Designing a minibinder for an arginine-rich surface

Arginine is a demanding partner at an interface. Its charged tip needs water, hydrogen bonds or an opposite charge, while its long stem can lie against nonpolar groups. This site on S-adenosylmethionine tRNA ribosyltransferase from Burkholderiales mixes many arginines with acidic residues, prolines, a tryptophan and a methionine, so a binder has to reconcile charge with hydrophobic fit. All structures and binding effects here are computational predictions, with no experimental measurements behind them.

Target sequence: MTVSDLDIEHCMLDLLGRRAASASICPSDVARALAGDEDAWRALMPPVRRVAARLAREGSVLISQRDAVLHPDAVGRGPIRLRRGPKFSAPGDRHQGP

Starting minibinder: SENLELAKLFLRRMGDVIYSGELIGDFKFKAKATYWKKQIEKALKKGENPKPLMYKALKIVKKIVKKNPEFSALYEEMLEYAKRMQ

Folding the sequences together gives this model.
């Protein structure tokens, strides 16, 4: 897999930045955007959920389930929603070279 | 067409509930939902209106919501797409 955690982070923040501030996305929306193939996105779901948890700990993203915002360590295995957190900033403010 | 776009959105969320069903270990749900996802895909390839098949799929998804309320947002979104289909 050539998709890095940094690629996932940038894609996740970009998708959230393109939506209204109160809107949410599914983790699969990130996985699909990165995979480019409907048959390939499932393999990206574990690292996407892991990156979401990290960004939630940092405050950039909020994770919700059953209409409640969850602590990233308390998220169950079922469907979750991702939205902007209090420290959210759009990608592209920093560039990390090759 | 609007019907085609609604069906595509419905199918994406079917993929989501199938994935989450696997994640929680409900393989009976995974198998049933996968079957109906494929039937909808076949109907679209034939140019047929998939709305009746979408409602059959919704019956299966409604059952997992009863035991797993966290699926309700996906179910409601899928129901809305089916209702909007002509």

The 86-residue binder meets the target mainly through its first and fourth helices. Each variant makes one or two substitutions in the parent sequence, meaning the best binder design up to that point.

1. R13Q+E70W ranks far worse than the starting design. In the parent, binder R13 forms a salt bridge with target D29, while binder E70 pairs with target R66 and rests against Q65 and P79. The variant removes both charges and cannot be placed reliably on the target. Losing those pairs may be the cause, but the two effects cannot be separated.

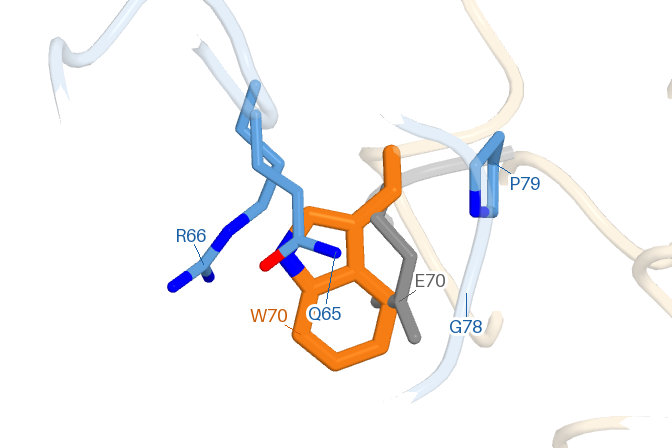
E70W, with the old side chain in gray, the new one in orange, and target Q65, R66, G78 and P79 in blue. Only one of the repeated predictions is pictured each time, with dashes for its possible hydrogen bonds; a bond that most other predictions lack is treated as absent in the text.

2. R12K is predicted to bind better. Binder R12 lies against target R32 and shares a backbone hydrogen bond with it, at the price of bringing like charges together. Lysine keeps the packing and the hydrogen bond and adds a salt bridge to target D29, suggesting that its charge is better placed. This variant becomes the parent sequence.

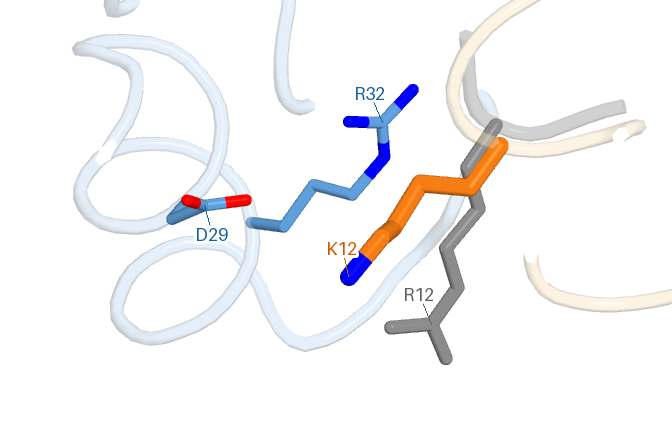
R12K beside target D29 and R32.

3. With G15W+E70M, the modelled interaction gets much weaker. Binder G15 only grazes target R32 and W41, and tryptophan adds a great deal of bulk there, while methionine removes the charge that pairs with target R66. Either could be disruptive, but no dependable bound arrangement emerges to show which.

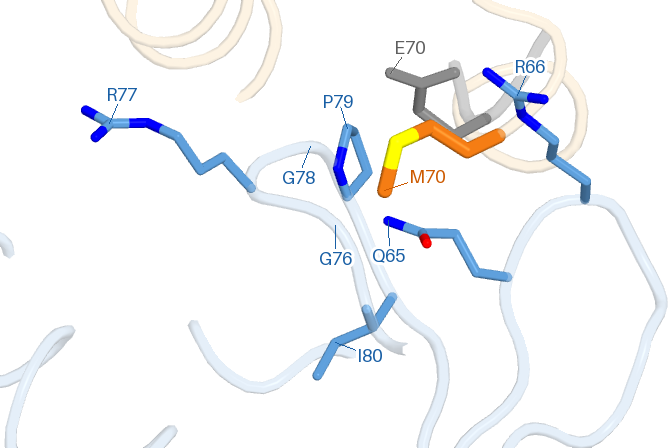
E70M laid onto the parent's pose, near target Q65, R66 and the loop from G76 to I80.

4. G15D is predicted to diminish binding. Where glycine hardly reaches the target, aspartate makes a salt bridge with target R32 and leans against W41. These added contacts do not explain the decline, although the cost of drawing a carboxylate out of water may outweigh them.

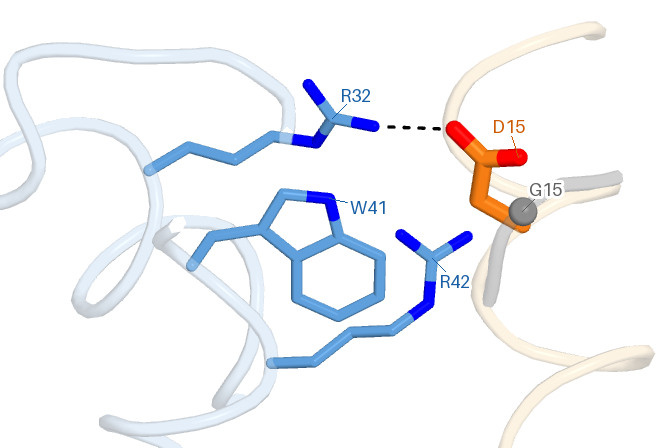
G15D with target R32, W41 and R42.

5. D16Q+Y19E ranks far worse. In the parent, binder D16 hydrogen-bonds to target S28 and pairs with R32, and binder Y19 covers target W41, R42 and M45. The variant neutralizes the first position and trades an aromatic ring for a charge at the second. Both are plausible losses, though its placement is too uncertain to assign new contacts.

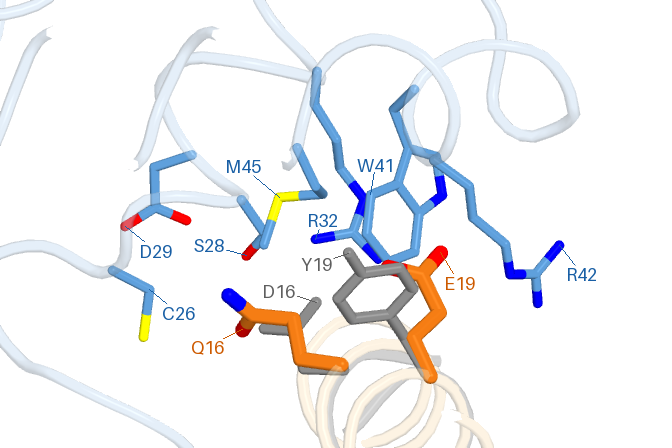
D16Q+Y19E laid onto the parent's pose, with target S28, R32, W41, R42 and M45.

6. F71L is predicted to bind much worse. Leucine still touches target P79, as phenylalanine does, but its neighbours rearrange: binder L74 loses that proline, and binder I24 moves onto it from target R77. Binder D16 also ends up near the like-charged target D29. The phenyl ring may help set how both helices sit.

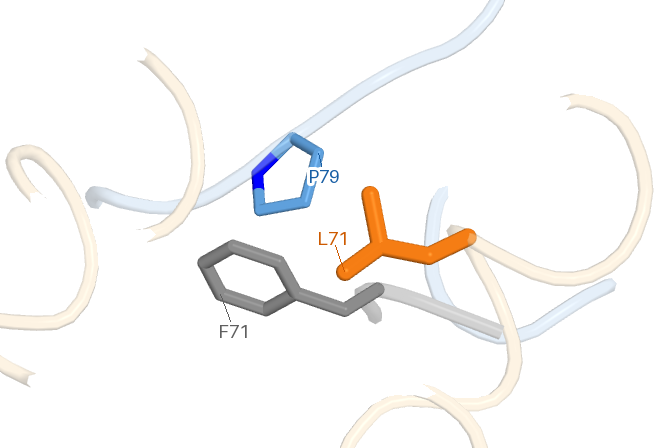
F71L against target P79.

7. L74T makes the modelled interaction far weaker. Binder L74 rests on target P79, which the shorter, more polar threonine scarcely reaches. A proline ring offers a nonpolar surface, and leucine's length and hydrocarbon tip probably cover it better.

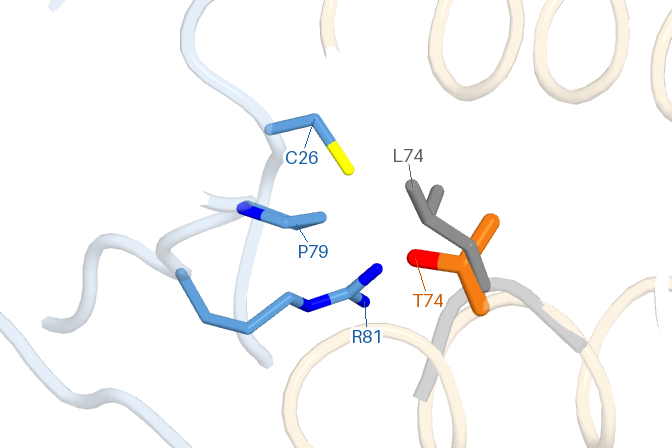
L74T near target C26, P79 and R81.

8. E70R ranks worse. Arginine keeps contact with target Q65 and P79 and hydrogen-bonds to the backbone of target A74, V75 and R77. However, it gives up the salt bridge to target R66 and approaches the positive target R49, while binder P69 also loses touch with R66. The new hydrogen bonds apparently do not repay these costs.

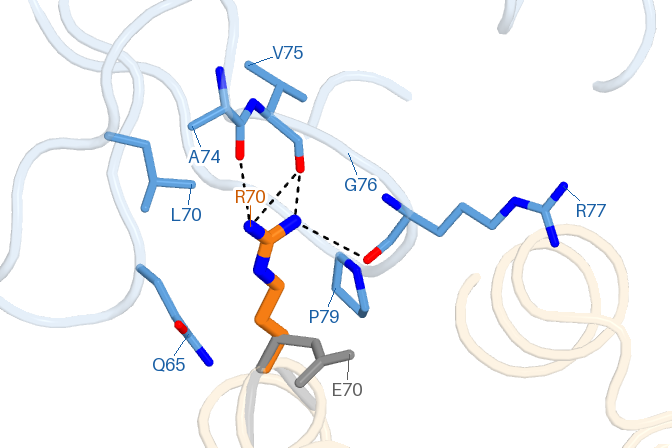
E70R among target Q65, A74, V75, R77 and P79.

9. S20M+P69H is predicted to diminish binding sharply. In the parent, binder S20 touches target P79 and binder P69 touches target R66. Both replacements are larger, and one removes proline's backbone constraint. Without a trustworthy model of the complex, the cause stays open.

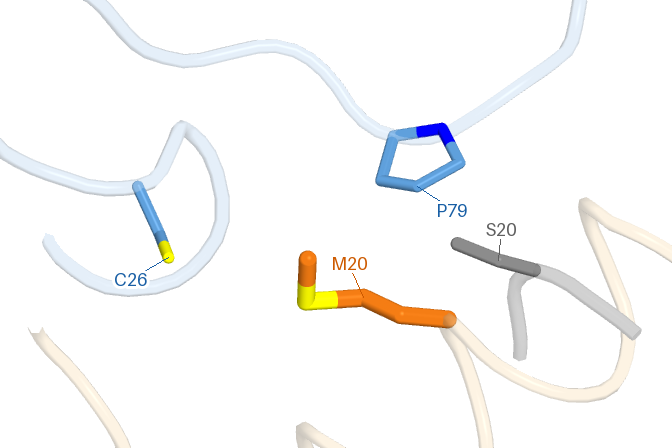
S20M beside target C26 and P79.

10. G15D+S20W is predicted to boost binding. Binder S20 meets only target P79, whereas tryptophan spreads across target P27, M45, R49, G78 and P79. Binder D15 merely brushes target R32, W41 and R42. Since G15D alone ranks worse on this same parent, the gain points to W20, whose broad ring likely suits the nonpolar patch between the target's helices and loop. Both substitutions are carried forward.

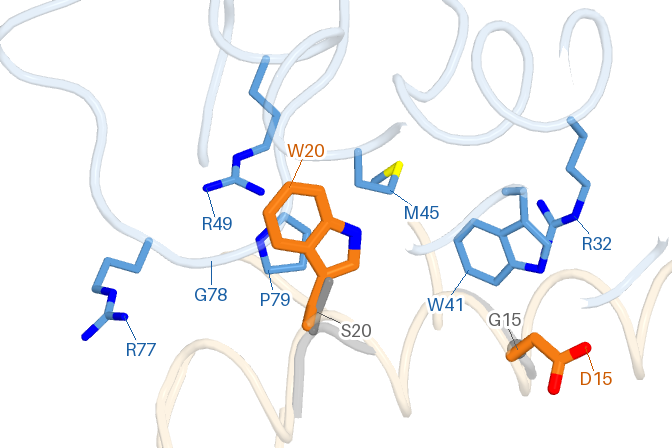
G15D+S20W with target R32, W41, M45, R49, G78 and P79.

11. K12Y+W20S ranks far worse than the new parent. Serine shrinks the footprint of binder position 20 back to target P79, and tyrosine stays against target R32 without lysine's backbone hydrogen bond. Binder D15 gains a salt bridge to that arginine. Losing the indole ring is the likely problem, though this pair does not isolate it.

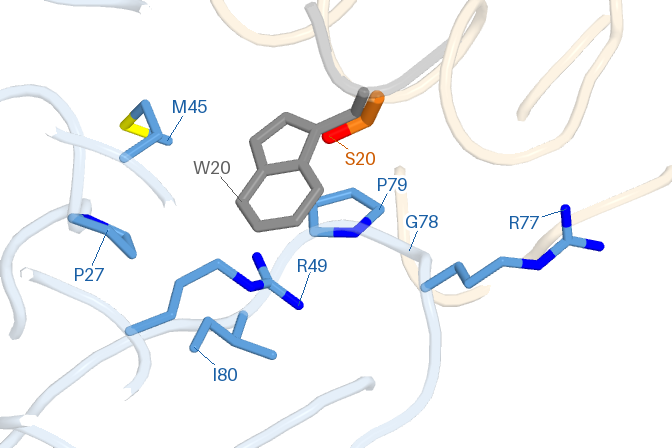
W20S facing target P27, M45, R49 and the loop from R77 to I80.

12. For D16T+E70S, the modelled interaction gets much weaker. The parent's acids form salt bridges from separate helices, binder D16 to target R32 and binder E70 to target R66. Small hydroxyl side chains cannot reproduce that pairing, which may be why the variant has no well-defined position on the target.

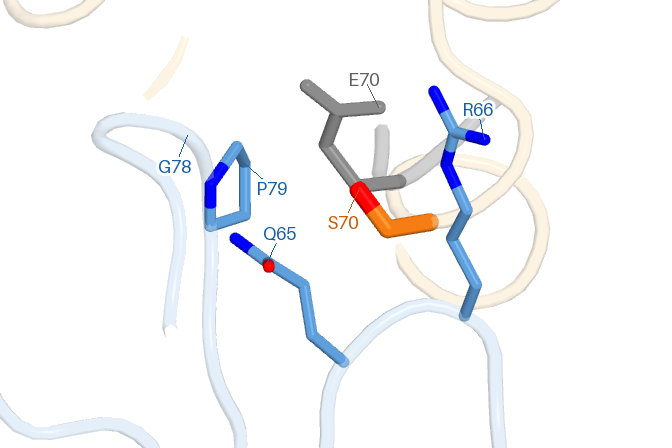
E70S laid onto the parent's pose, beside target Q65, R66, G78 and P79.

13. L9K+K12Y is predicted to bind better. Binder Y12 retains lysine's packing and backbone hydrogen bond with target R32 and adds a hydrogen bond to target D29. A neutral ring with a hydroxyl plausibly suits this neighbouring base and acid. Binder position 9 makes no lasting contact either way, but an indirect contribution remains possible. Both substitutions enter the parent sequence, and the result casts further suspicion on W20S in variant 11.

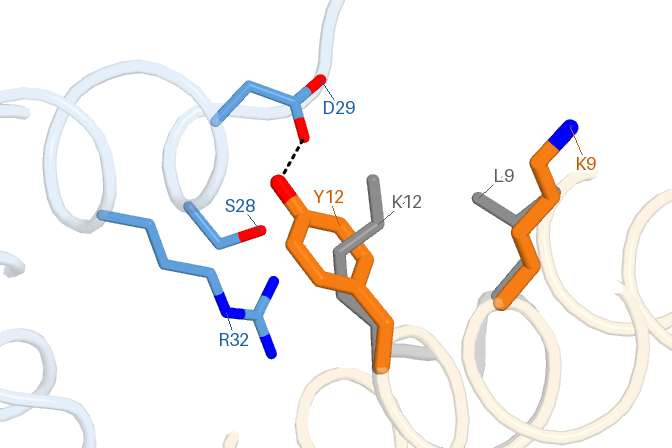
L9K+K12Y with target S28, D29 and R32.

14. R13W+W20Y is predicted to bind far worse. Binder R13 sits near the positive target R32 and R81 but also pairs with D29, a salt bridge that tryptophan cannot make. Tyrosine offers less ring surface than binder W20, which now reaches target R77 and I80 too. Either change could matter, and the variant's bound geometry is unresolved.

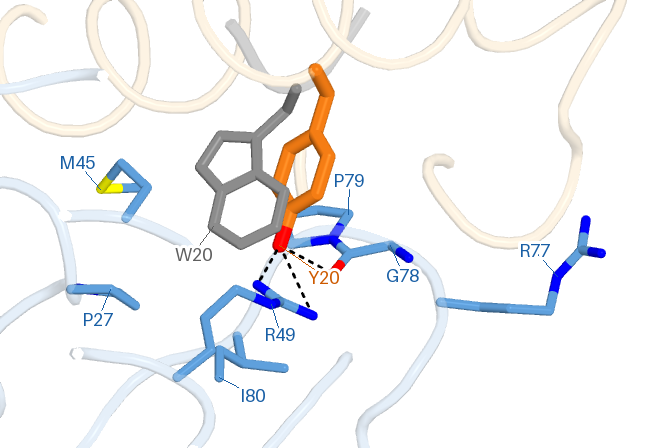
W20Y amid target P27, M45, R49 and residues R77 to I80.

15. I24V+K37R ranks worse. Valine preserves the contact with target R77, and binder position 37 exchanges a like-charge approach to target R42 for a salt bridge with E38. Further salt bridges appear elsewhere, yet binder Y12 loses its hydrogen bond to target D29 and binder W20 loses target P27. Those indirect losses may outweigh the added charge pairs.

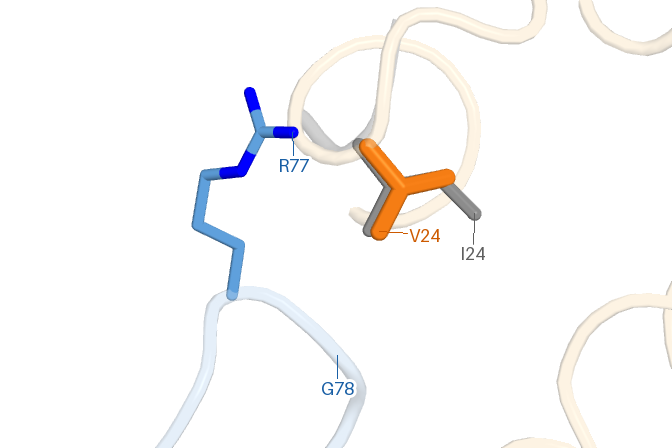
I24V next to target R77 and G78.

16. F71H greatly weakens the modelled interaction. Histidine remains against target P79 and adds a hydrogen bond to the backbone of R77, but binder W20 loses target P27, M45 and R49. As with leucine at this position, the local contact survives while others are lost, suggesting that phenylalanine supports the wider fit.

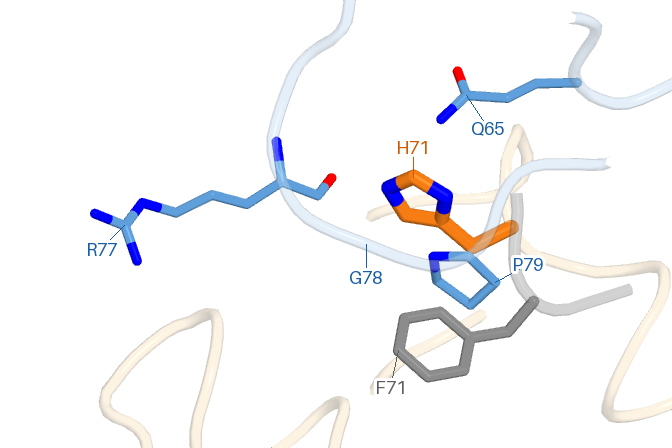
F71H with target Q65, R77, G78 and P79.

17. Y12W+W20N is predicted to diminish binding. Binder W12 lies against target R32 without either of the hydrogen bonds that tyrosine makes, and binder N20 reaches only target G78 and P79. The salt bridge to target R32 also passes from binder D16 to D15. Reduced coverage and lost hydrogen bonds could both contribute.

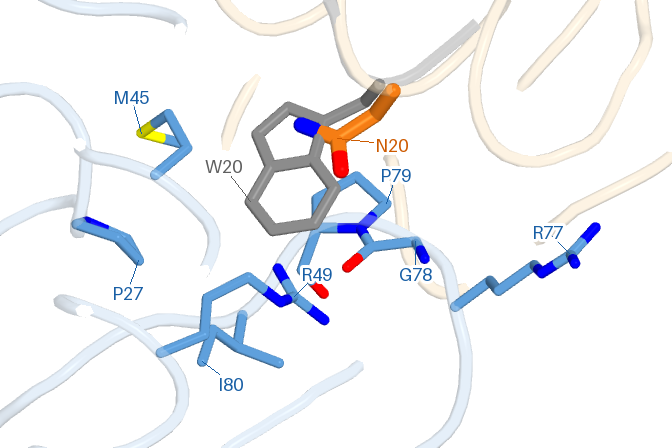
W20N opposite target P27, M45, R49, G78 and P79.

18. W20D+S72D ranks much worse. Of tryptophan's broad patch, binder D20 keeps only target G78 and P79, and binder L23 loses its backbone hydrogen bond with target R77. Binder position 72 has no persistent target contact before or after. A short, charged residue probably fits the patch poorly, although S72D could also disturb the binder's own helix.

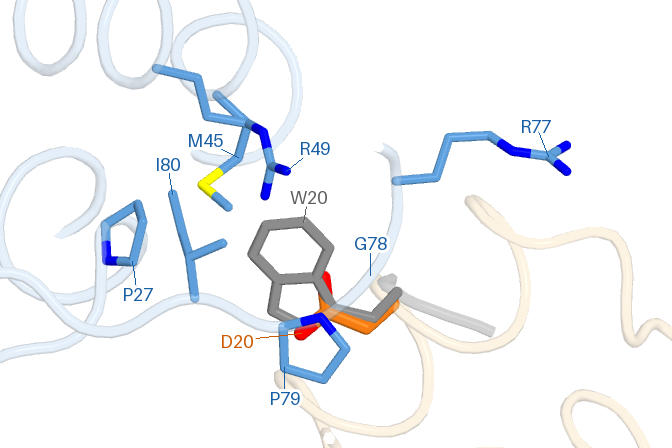
W20D near target P27, M45, R49 and the R77 to I80 loop.

19. E70V+S72T is predicted to bind far worse. In this parent, binder E70 touches target Q65, G78 and P79 and no longer has its salt bridge. Valine exchanges target P79 for R66, while binder W20 loses target P27 and R77. Binder position 72 still has no regular partner. Both new side chains branch near the backbone, which helices tend to disfavor, so a distorted fourth helix is one possible cause.

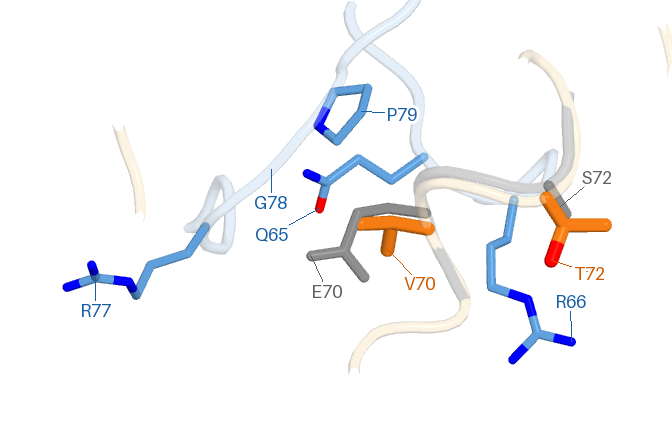
E70V+S72T with target Q65, R66, R77, G78 and P79.

The best design overall is variant 13, which carries L9K+R12Y+G15D+S20W relative to the start. It ranks far better than the starting design, and its interface is predicted with confidence.

Final sequence: SENLELAKKFLYRMDDVIYWGELIGDFKFKAKATYWKKQIEKALKKGENPKPLMYKALKIVKKIVKKNPEFSALYEEMLEYAKRMQ

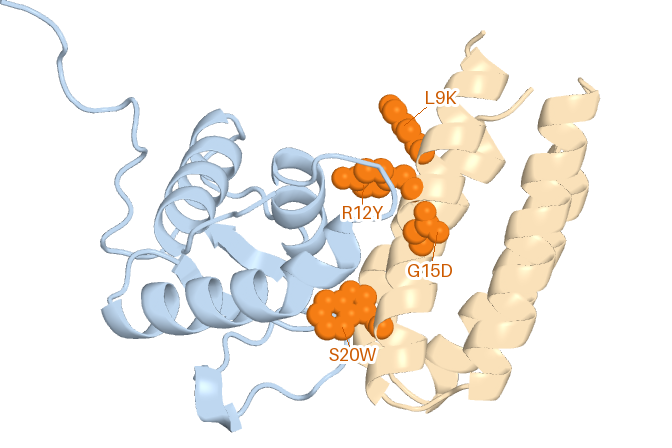
The whole final complex, with the target in pale blue, the binder in pale orange and the side chains that differ from the start as orange spheres.

The predictions favor a binder that covers the region around target P79 with large nonpolar side chains. The clearest case is tryptophan at binder position 20, which spans from that loop to target P27, M45 and R49. Binder F71 and L74 complete the cover, and each single substitution tried at those positions brings a large predicted loss.

Around target S28, D29 and R32, the favored arrangement is polar: a hydrogen-bonding tyrosine at binder position 12, arginine at 13 and aspartate at 16. Nearby, binder Y19 supplies an aromatic face for target W41 and M45. These preferences are less certain because they rest on paired substitutions. Glutamate is favored at binder position 70, where every variant that replaces it ranks worse, even when the parent has no salt bridge there. Binder K9 and D15 are carried along without evidence that either helps alone.

The predictions argue against shrinking the side chains around target P79, making them polar, or adding charges simply because an opposite charge is within reach. Several variants gain salt bridges or hydrogen bonds and still rank worse, so each new contact should be weighed against what it displaces across the rest of the interface.